# Redesigning a Nanobody Against Ribosomal Protein bS6: A Worked Example

Target, small ribosomal subunit protein bS6 from Eubacteriales: MRSYETLFVLKPDLDEETTVAAVDKIAELIQQVKGTVEQVSRWGKKRLAYEIQDFREGYYTLILFQGLPETVKELDRVMRLSDGVLRHTIVRRDAD

Starting binder, a 112-residue nanobody: EVQLVESGGGLVQAGGSLRLSCVASGITLLSLYMAWYRQPPGNERDWVATIAGGTTRYADSVKGRFTVSRDNAKNTLYLQMNSLEPEDTATYYCWDFDIDIWGQGTLVTVSS

Structure prediction before any mutation:
């Protein structure tokens, strides 16, 4: 198990309920693929440094988690395929 | 085009201090999520520190010695490095999540 964090940006035009559900699904996915969610920080709508797909804002969420390489691989794959995810990154926090 | 420019590297003796700067050009606002990485000679790029909103996180190898800060008015991210060790020798890079680019790096050499 390694320590990771993921920051992802959702489209800002989703309603609140849909946005919350999308975040919860990502947190659930981490657990389904052998990860452990440590913290979910919902930063809310924030101004983007650049427009993405004509959006000037996005809904930022940071999740701290522990996982395996398969956890990271599946999380990355799902977020790349998700239309509502404008941008994401997964960062390993511990040195090997 | 948008660029990140690291500066402040150089030669320093063990136990010394350096402050690195990362300045963005071509944008009006730095991301809430930025990081410092370093690449020791002949090795892979390693995570050093992250600033995420108002929270900072550090690799165990630098915790207590390095401090990340930012100055929004100057559009600048800083890395204060104290109690430097020869193992800290590397090219240091800053990274910004929203821009998703790397700077050119600044070389830090710590001699014994």
């Amino acid at each position: 198990m390694r320590s990771y964090e993921t920051l992802f940006v959702l489209k800002p035009d989703l309603d609140e309920e849909t946005t919350v559900a999308a975040v919860d699904k990502i947190a659930e996915l981490i657990q389904q693929v052998k990860g452990t969610v440590e913290q979910v920080s919902r930063w809310g709508k924030k101004r983007l440094a650049y427009e993405i797909q004509d959006f000037r804002e996005g809904y930022y969420t940071l999740i701290l988690f522990q996982g395996l390489p398969e956890t990271v691989k599946e999380l990355d794959r799902v977020m790349r395929l998700s239309d509502g995810v404008l941008r994401h990154t997964i960062v390993r926090r511990d040195a090997d | 085009e948008v660029q990140l420019v690291e500066s402040g590297g150089g030669l320093v003796q063990a136990g010394g201090s350096l402050r690195l700067s990362c300045v963005a050009s071509g944008i009006t606002l730095l991301s809430l999520y930025m990081a410092w990485y370093r690449q020791p000679p002949g090795n892979e790029r390693d995570w050093v520190a992250t600033i995420a909103g108002g929270t900072t996180r550090y690799a165990d190898s630098v915790k207590g010695r390095f401090t990340v800060s930012r100055d929004n008015a100057k559009n600048t991210l800083y890395l204060q490095m104290n109690s430097l060790e020869p193992e800290d020798t590397a090219t240091y890079y800053c990274w910004d999540f929203d821009i998703d680019i790397w700077g050119q790096g600044t070389l830090v050499t710590v001699s014994s």

Residues are numbered sequentially along each chain, not by an antibody scheme. All structures and outcomes here were computed, resting on a model's own judgement of the interface; nothing was measured.

## The site and the starting interface

The target, a protein of the bacterial small ribosomal subunit, offered a face built mostly from strands. Nonpolar and aromatic residues (Leu7, Val9, Trp43, Tyr60, Leu62) lay among charged ones: acidic Glu5 and basic Lys46, Arg87 and Arg93.

In the starting model, the binder's Phe97, in CDR3, lay against target Leu7, Val9, Tyr60, Arg87, His88 and Thr89. Binder Tyr33 (CDR1) hydrogen-bonded to target Glu5, and binder Arg57 (CDR2) formed a salt bridge with the same residue. Binder Leu32 and Ala52 met target Trp43, and binder Asp98 hydrogen-bonded to target Tyr60.

Each candidate below was built on the working design, meaning the best predicted so far.

## p.Leu32Pro/p.Gly53Leu

Taken together, these mutations in CDR1 and CDR2 appeared to favor binding in the prediction, and the candidate became the working design. Leu32 had touched target Trp43 and Lys46; Pro32 kept both and added Tyr60. Gly53 had only grazed Trp43, whereas Leu53 rested firmly against it. The added nonpolar surface probably suited the aromatic Trp43, though the two contributions were not separated.

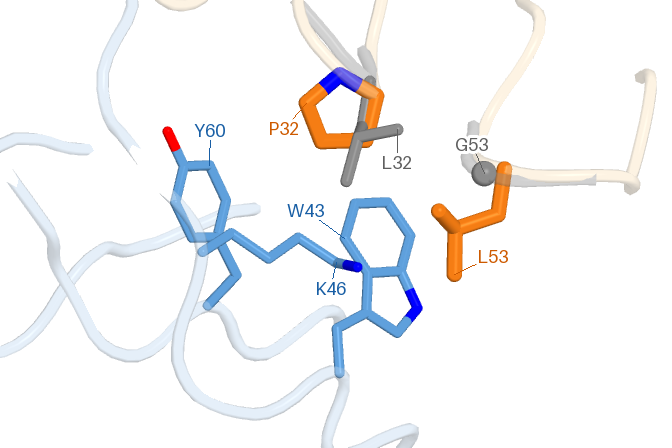
Close-up of p.Leu32Pro/p.Gly53Leu with target Trp43, Lys46 and Tyr60; the old side chains are gray, the new ones orange and the target's residues blue. Dashes in these pictures mark polar contacts in a single prediction; a bond that most other predictions lack is treated as absent in the text.

## p.Pro32Leu/p.Leu53Asp

With this pair on the binder, predicted affinity matched that of the working design, which stayed in place. Leu32 gave up the contact with target Tyr60 but held Trp43 and Lys46. Asp53 still met Trp43, and binder Tyr33 gained Val91. The contacts changed little, in keeping with the tie, but any opposing effects of the two mutations would be hidden.

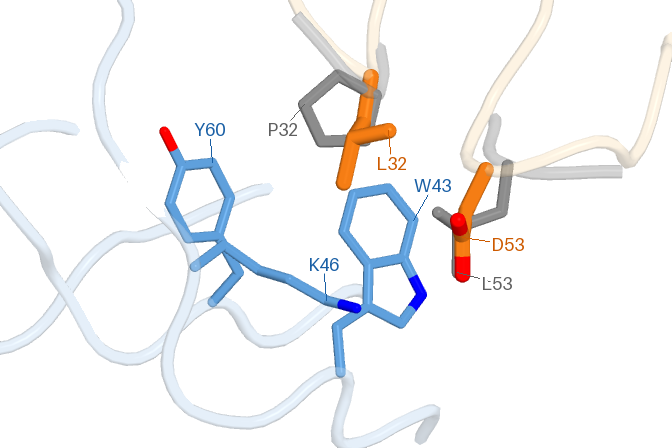
Close-up of p.Pro32Leu/p.Leu53Asp with target Trp43, Lys46 and Tyr60.

## p.Arg57Val

The p.Arg57Val candidate showed greatly reduced predicted binding, so the working design was kept. In CDR2, Arg57 had paired with target Glu5 while lying near the like-charged Arg93. The model could not settle on a reliable placement for the valine candidate, so its new contacts cannot be read. Valine has no charge with which to answer Glu5, a likely reason for the large loss.

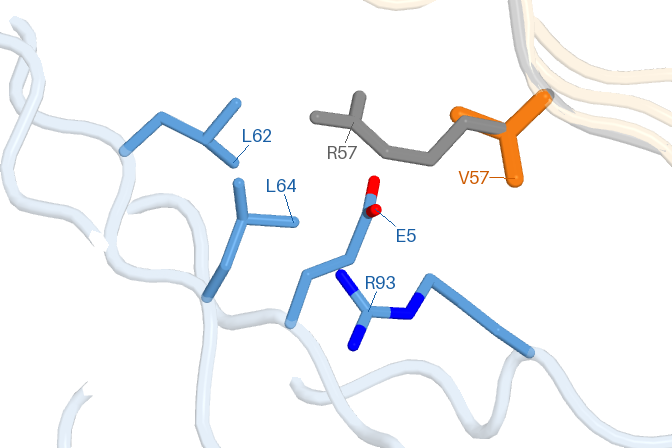
Close-up of p.Arg57Val, laid onto the earlier design's pose, with target Glu5, Leu62, Leu64 and Arg93.

## p.Leu53Phe/p.Ala59Ser

With these two CDR2 mutations, the binder was predicted to bind the target less avidly, and the working design stood. Phe53 reached Lys46 and Tyr60 as well as Trp43, and binder Trp47 gained Val91. Yet binder Pro32 and Tyr33 both lost Trp43, perhaps because the bulkier ring crowded them. Residue 59 was only marginally near the target before and after. The pair was not split, so neither mutation can be blamed alone.

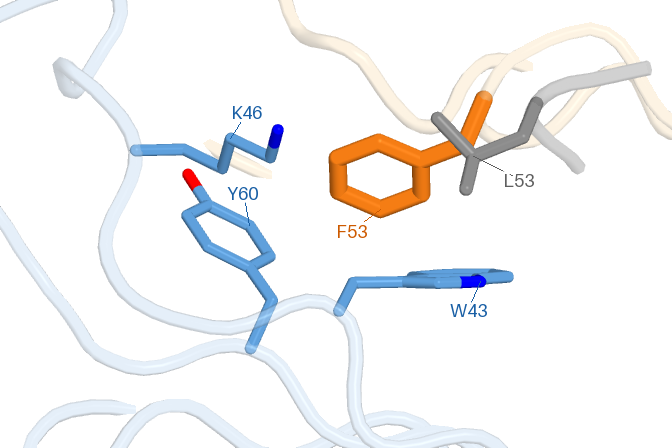
Close-up of p.Leu53Phe with target Trp43, Lys46 and Tyr60.

## p.Phe97Trp/p.Ile99Leu

Set against the working design, this CDR3 pair was at a large predicted disadvantage and was not carried forward. Phe97 had filled a site lined by target Leu7, Val9, Tyr60, Arg87, His88 and Thr89, while the backbone of Ile99 hydrogen-bonded to Tyr50. No trustworthy pose emerged for the candidate. Tryptophan is larger than phenylalanine and may have fitted poorly, but the change at 99 could also have contributed.

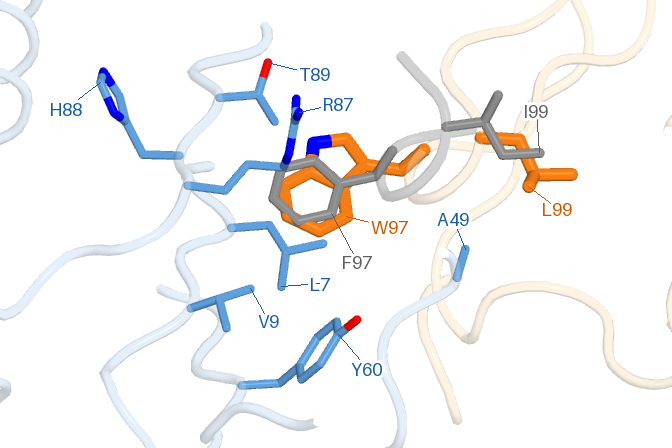
Close-up of p.Phe97Trp/p.Ile99Leu with target Leu7, Val9, Ala49, Tyr60, Arg87, His88 and Thr89.

## p.Arg57Glu/p.Ile99Ser

For this candidate, predicted binding affinity declined sharply, and the working design remained. Glu57 exchanged the salt bridge with target Glu5 for one with Arg93. Ser99 touched Tyr50 but lost the backbone hydrogen bond. Binder Val2, Trp47 and Asp98 gained contacts, while Pro32 and Tyr33 lost Trp43. A negative side chain cannot pair with Glu5, which may explain part of the decline; the share due to Ser99 is unknown.

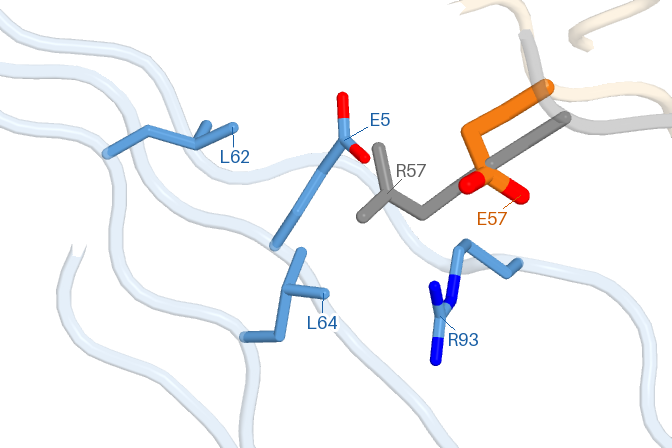
Close-up of p.Arg57Glu with target Glu5, Leu62, Leu64 and Arg93.

## p.Phe97Leu/p.Asp98Arg

Taken together, these CDR3 mutations appeared to disfavor binding in the model, and the working design was retained. The binder took up a different pose. Leu97 now lay against target Val37 and Glu38, with a backbone-to-backbone hydrogen bond to Val40. Arg98 came only marginally near Val40, whereas Asp98 had met Ala49 and hydrogen-bonded to Tyr60. Because the whole pose moved, the result cannot be assigned to either side chain.

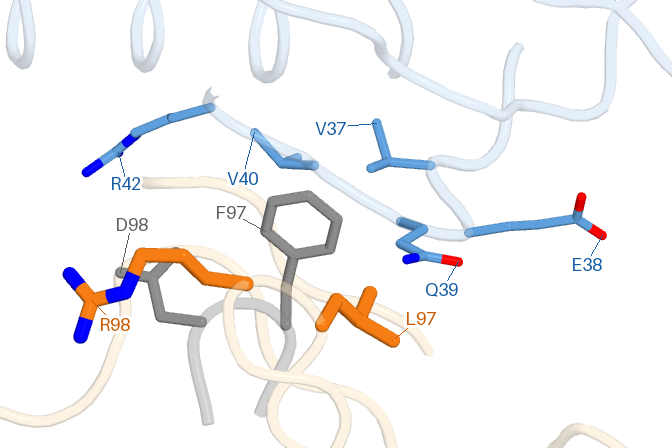
Close-up of p.Phe97Leu/p.Asp98Arg, with the old binder laid onto the new pose, showing target Val37, Glu38, Gln39, Val40 and Arg42.

## p.Leu30Asn/p.Gly54Asp

With this pair on the binder, predicted affinity increased relative to the working design, and the candidate replaced it. Leu30 (CDR1) and Gly54 (CDR2) had made no lasting contact with the target. Asn30 came only marginally near Arg47, and Asp54 still had no steady partner. Elsewhere, binder Ile27 gained Ala49. These small changes do not account for the gain.

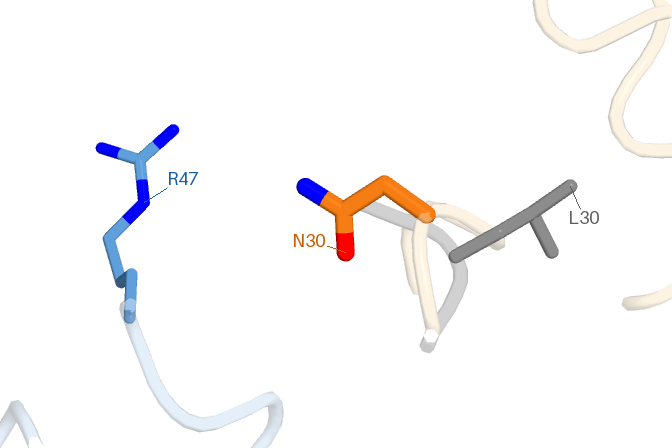
Close-up of p.Leu30Asn with target Arg47.

## p.Ala52Gly/p.Phe97Tyr

This candidate showed greatly reduced predicted binding, so the working design held. Gly52 (CDR2) nearly lost the contact with target Trp43 that Ala52 had made. Tyr97 kept Leu7, Tyr60, Arg87 and Thr89, along with the backbone hydrogen bond to Arg87, and its side chain bonded to the backbone of Leu7. It lost Val9 and His88. New contacts from binder Leu53 and Asp54 did not compensate. Tyrosine's added polarity may have suited this largely nonpolar site poorly, though the glycine may share the blame.

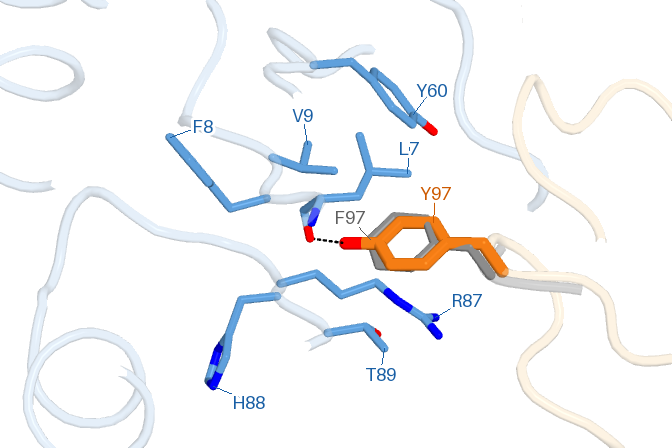
Close-up of p.Phe97Tyr with target Leu7, Phe8, Val9, Tyr60, Arg87, His88 and Thr89.

## p.Asp100Tyr

With p.Asp100Tyr, the binder was predicted to bind the target less avidly, and the working design stayed. Asp100, in CDR3, had formed a salt bridge with target Arg87. Tyr100 merely came close to Tyr50. Loss of the negative charge opposite Arg87 is the likely reason.

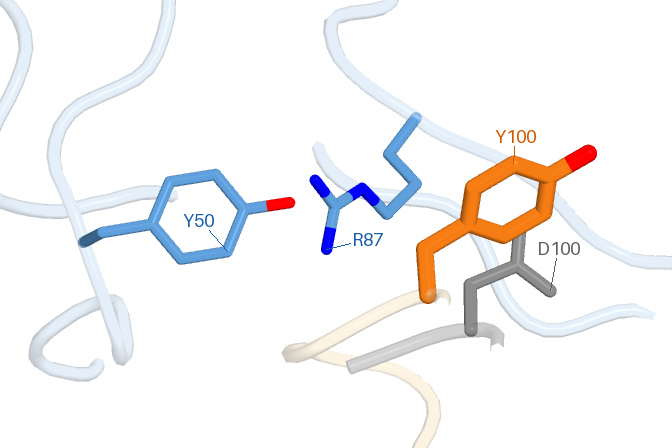
Close-up of p.Asp100Tyr with target Tyr50 and Arg87.

## p.Phe97Val

Set against the working design, p.Phe97Val was at a large predicted disadvantage and was dropped. Of Phe97's six target neighbors, Val97 kept only Leu7, and the backbone hydrogen bond to Arg87 was gone. New contacts from binder Tyr33 and Asp98 did not make up for this. Here the mutation stood alone, and valine was probably too small to fill the site.

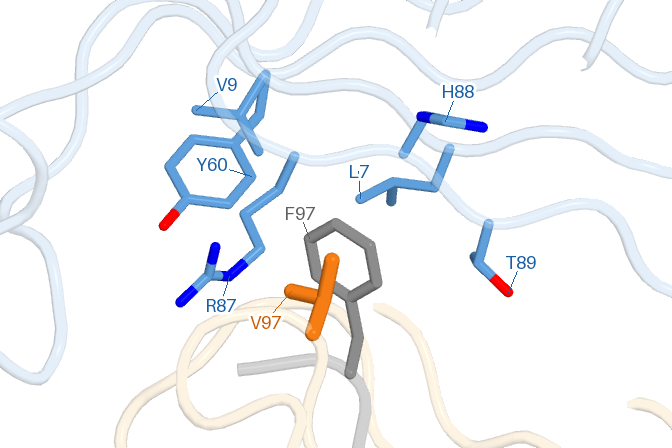
Close-up of p.Phe97Val with target Leu7, Val9, Tyr60, Arg87, His88 and Thr89.

## p.Ile27Arg/p.Arg57Tyr

For this candidate, predicted binding affinity declined sharply, leaving the working design unchanged. Arg27 (CDR1) still touched target Ala49 and added a hydrogen bond to its backbone. Tyr57 lay against Arg93 but no longer had a salt bridge with Glu5. The missing positive charge at 57 may explain the loss, though the pair was never split.

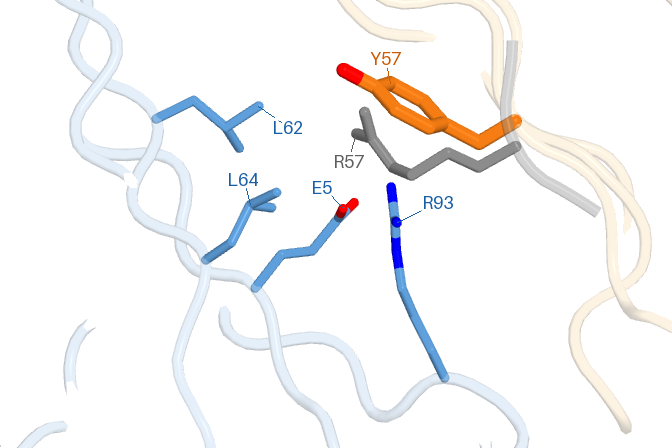
Close-up of p.Arg57Tyr with target Glu5, Leu62, Leu64 and Arg93.

## p.Thr55Gly

Taken on its own, p.Thr55Gly appeared to favor binding in the prediction, and it was carried into the working design. Neither Thr55 nor Gly55, in CDR2, had a steady target contact. Nearby, however, binder Leu53 gained Lys46 and Asp54 gained Trp43. The benefit may therefore have been indirect, but the contacts do not establish how.

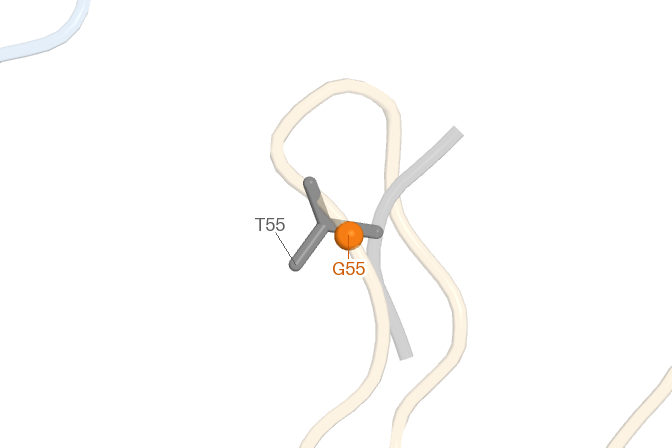
Close-up of p.Thr55Gly, where no target residue is close enough to be drawn.

## p.Tyr33Arg/p.Leu53Lys

With this pair on the binder, predicted affinity fell far below that of the working design, which was kept. Tyr33 had hydrogen-bonded to target Glu5 and touched Leu7, Trp43 and Leu62 too. Arg33 formed a salt bridge with Glu5 but kept only Leu7 of the other three. Lys53 hydrogen-bonded to the backbone of Trp43 and still touched that residue, but lost Lys46. The new polar bonds probably did not repay the lost nonpolar and aromatic contact.

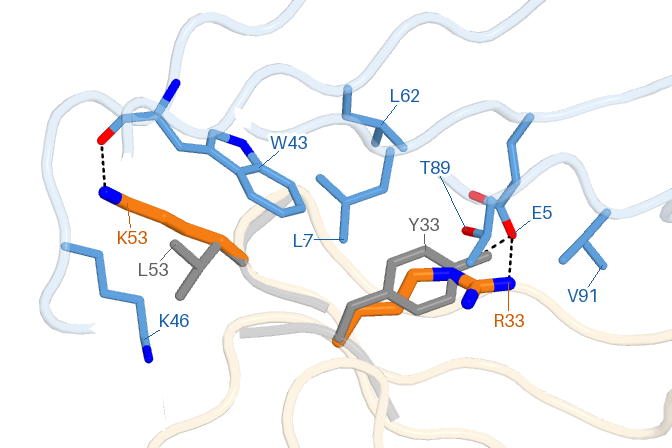
Close-up of p.Tyr33Arg/p.Leu53Lys with target Glu5, Leu7, Trp43, Lys46, Leu62, Thr89 and Val91.

## p.Asp54Ile/p.Phe97Asn

This candidate showed greatly reduced predicted binding and was not adopted. Asp54 had hydrogen-bonded to target Gln39 and touched Trp43; Phe97 had its usual broad contact. The model gave no dependable pose for the pair, so replacement contacts are unknown. Asparagine is small and polar, a probable mismatch for the site at 97, but Ile54 may have added to the loss.

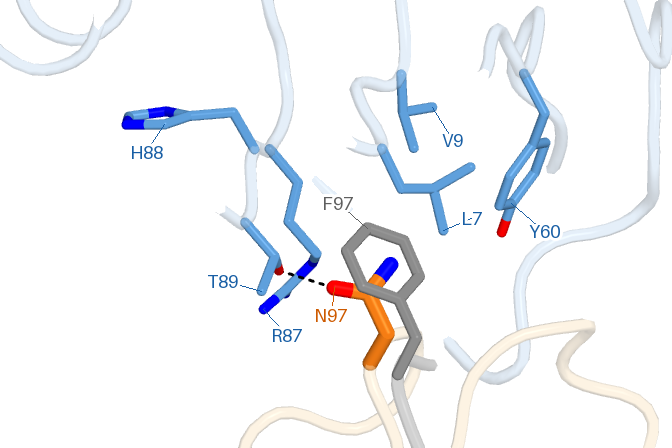
Close-up of p.Phe97Asn with target Leu7, Val9, Tyr60, Arg87, His88 and Thr89.

## p.Pro32Asn/p.Asp54Ile

With these mutations, the binder was predicted to bind the target far less avidly, and the working design stood. Asn32 kept target Lys46 but lost Trp43 and Tyr60. Ile54 touched Trp43 and Leu62 but could not replace the side-chain hydrogen bond to Gln39. Binder Asp98 also lost Ala49. Both changes plausibly contributed, in unknown proportion.

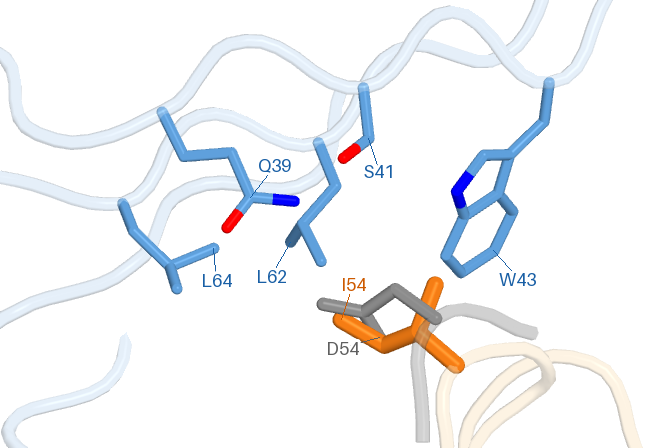
Close-up of p.Asp54Ile with target Gln39, Ser41, Trp43, Leu62 and Leu64.

## p.Thr50Ile/p.Asp100Glu

Set against the working design, this pair gave a predicted tie, so nothing was carried forward. Ile50 (CDR2), like Thr50, was peripheral. Glu100 formed a salt bridge with target Arg87 and a hydrogen bond to Tyr50, and binder Trp47 gained a bond to the backbone of Arg92. Meanwhile, binder Ala52 lost Trp43 and Leu53 lost Lys46. These gains and losses may have balanced.

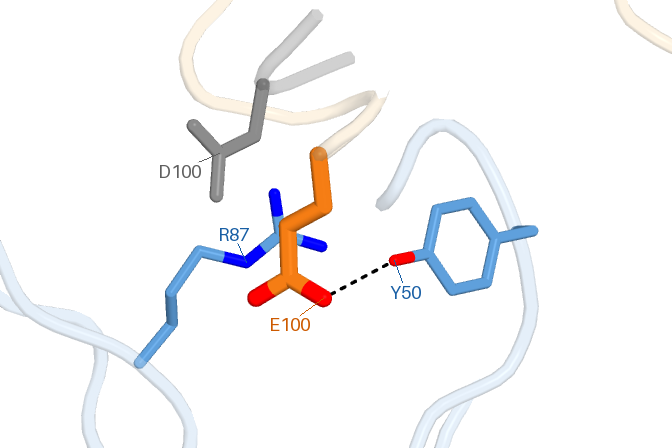
Close-up of p.Asp100Glu with target Tyr50 and Arg87.

## p.Tyr33Met/p.Phe97Leu

For this candidate, predicted binding affinity declined sharply, and the working design was unchanged. Tyr33 had joined a hydrogen bond to target Glu5 with contacts to Leu7, Trp43 and Leu62, while Phe97 had filled its site. No reliable pose was obtained. Methionine cannot make tyrosine's side-chain hydrogen bond, and leucine lacks an aromatic ring; either loss could have mattered.

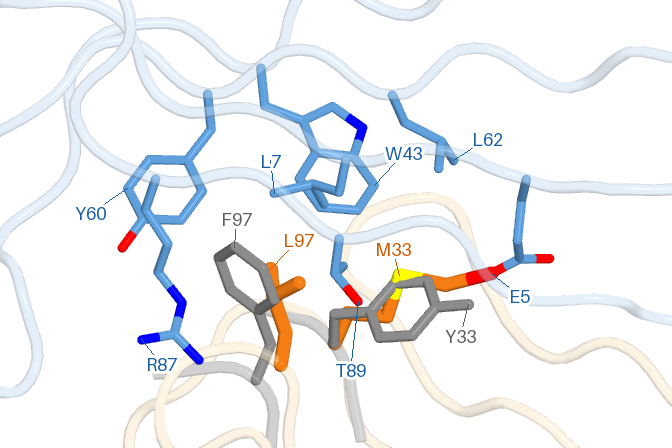
Close-up of p.Tyr33Met/p.Phe97Leu with target Glu5, Leu7, Trp43, Tyr60, Leu62, Arg87 and Thr89.

## The final design

The best design overall was the one reached with p.Thr55Gly. It carried p.Leu30Asn, p.Leu32Pro, p.Gly53Leu, p.Gly54Asp and p.Thr55Gly, and was predicted to bind far better than the start.

Final binder: EVQLVESGGGLVQAGGSLRLSCVASGITLNSPYMAWYRQPPGNERDWVATIALDGTRYADSVKGRFTVSRDNAKNTLYLQMNSLEPEDTATYYCWDFDIDIWGQGTLVTVSS

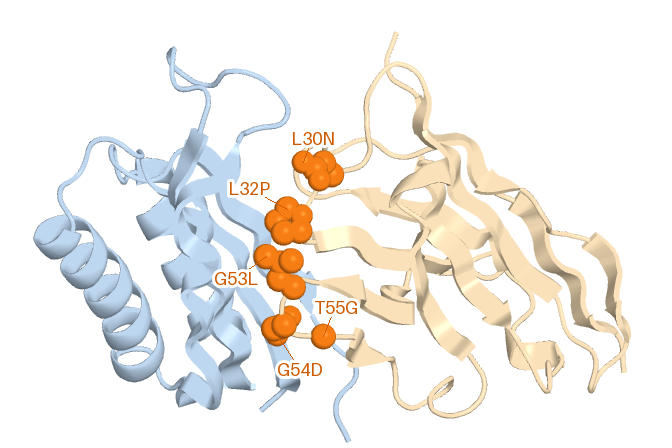
The whole final complex, with the target pale blue, the binder pale orange and the side chains that differ from the start shown as orange spheres.

## What this target wants from a binder

The predictions favor phenylalanine at binder position 97, set among target Leu7, Val9, Tyr60, Arg87, His88 and Thr89. Valine alone was far worse, and every other replacement tried there lost ground, though always alongside a second mutation.

They also favor a positive charge at 57 to meet target Glu5. Valine alone failed badly, as did the pairs containing glutamate or tyrosine. At 33, tyrosine combines a hydrogen bond to Glu5 with nonpolar contact; pairs bringing in arginine or methionine were far worse.

Around target Trp43, the predictions favor compact nonpolar residues: proline at 32 and leucine at 53. The evidence is softer here, since a pair with leucine at 32 and aspartate at 53 tied. Asparagine at 32, and phenylalanine or lysine at 53, appeared only in losing pairs.

An acid at 100 suits target Arg87: tyrosine alone was worse, while glutamate, in a pair, held level. Aspartate at 54 looks useful, but was never tested alone. Glycine at 55 helped by itself, a reminder that a residue without target contacts can still matter.

The choices to avoid are shrinking or adding polarity at 97, removing the positive charge at 57, and giving up the acid at 100.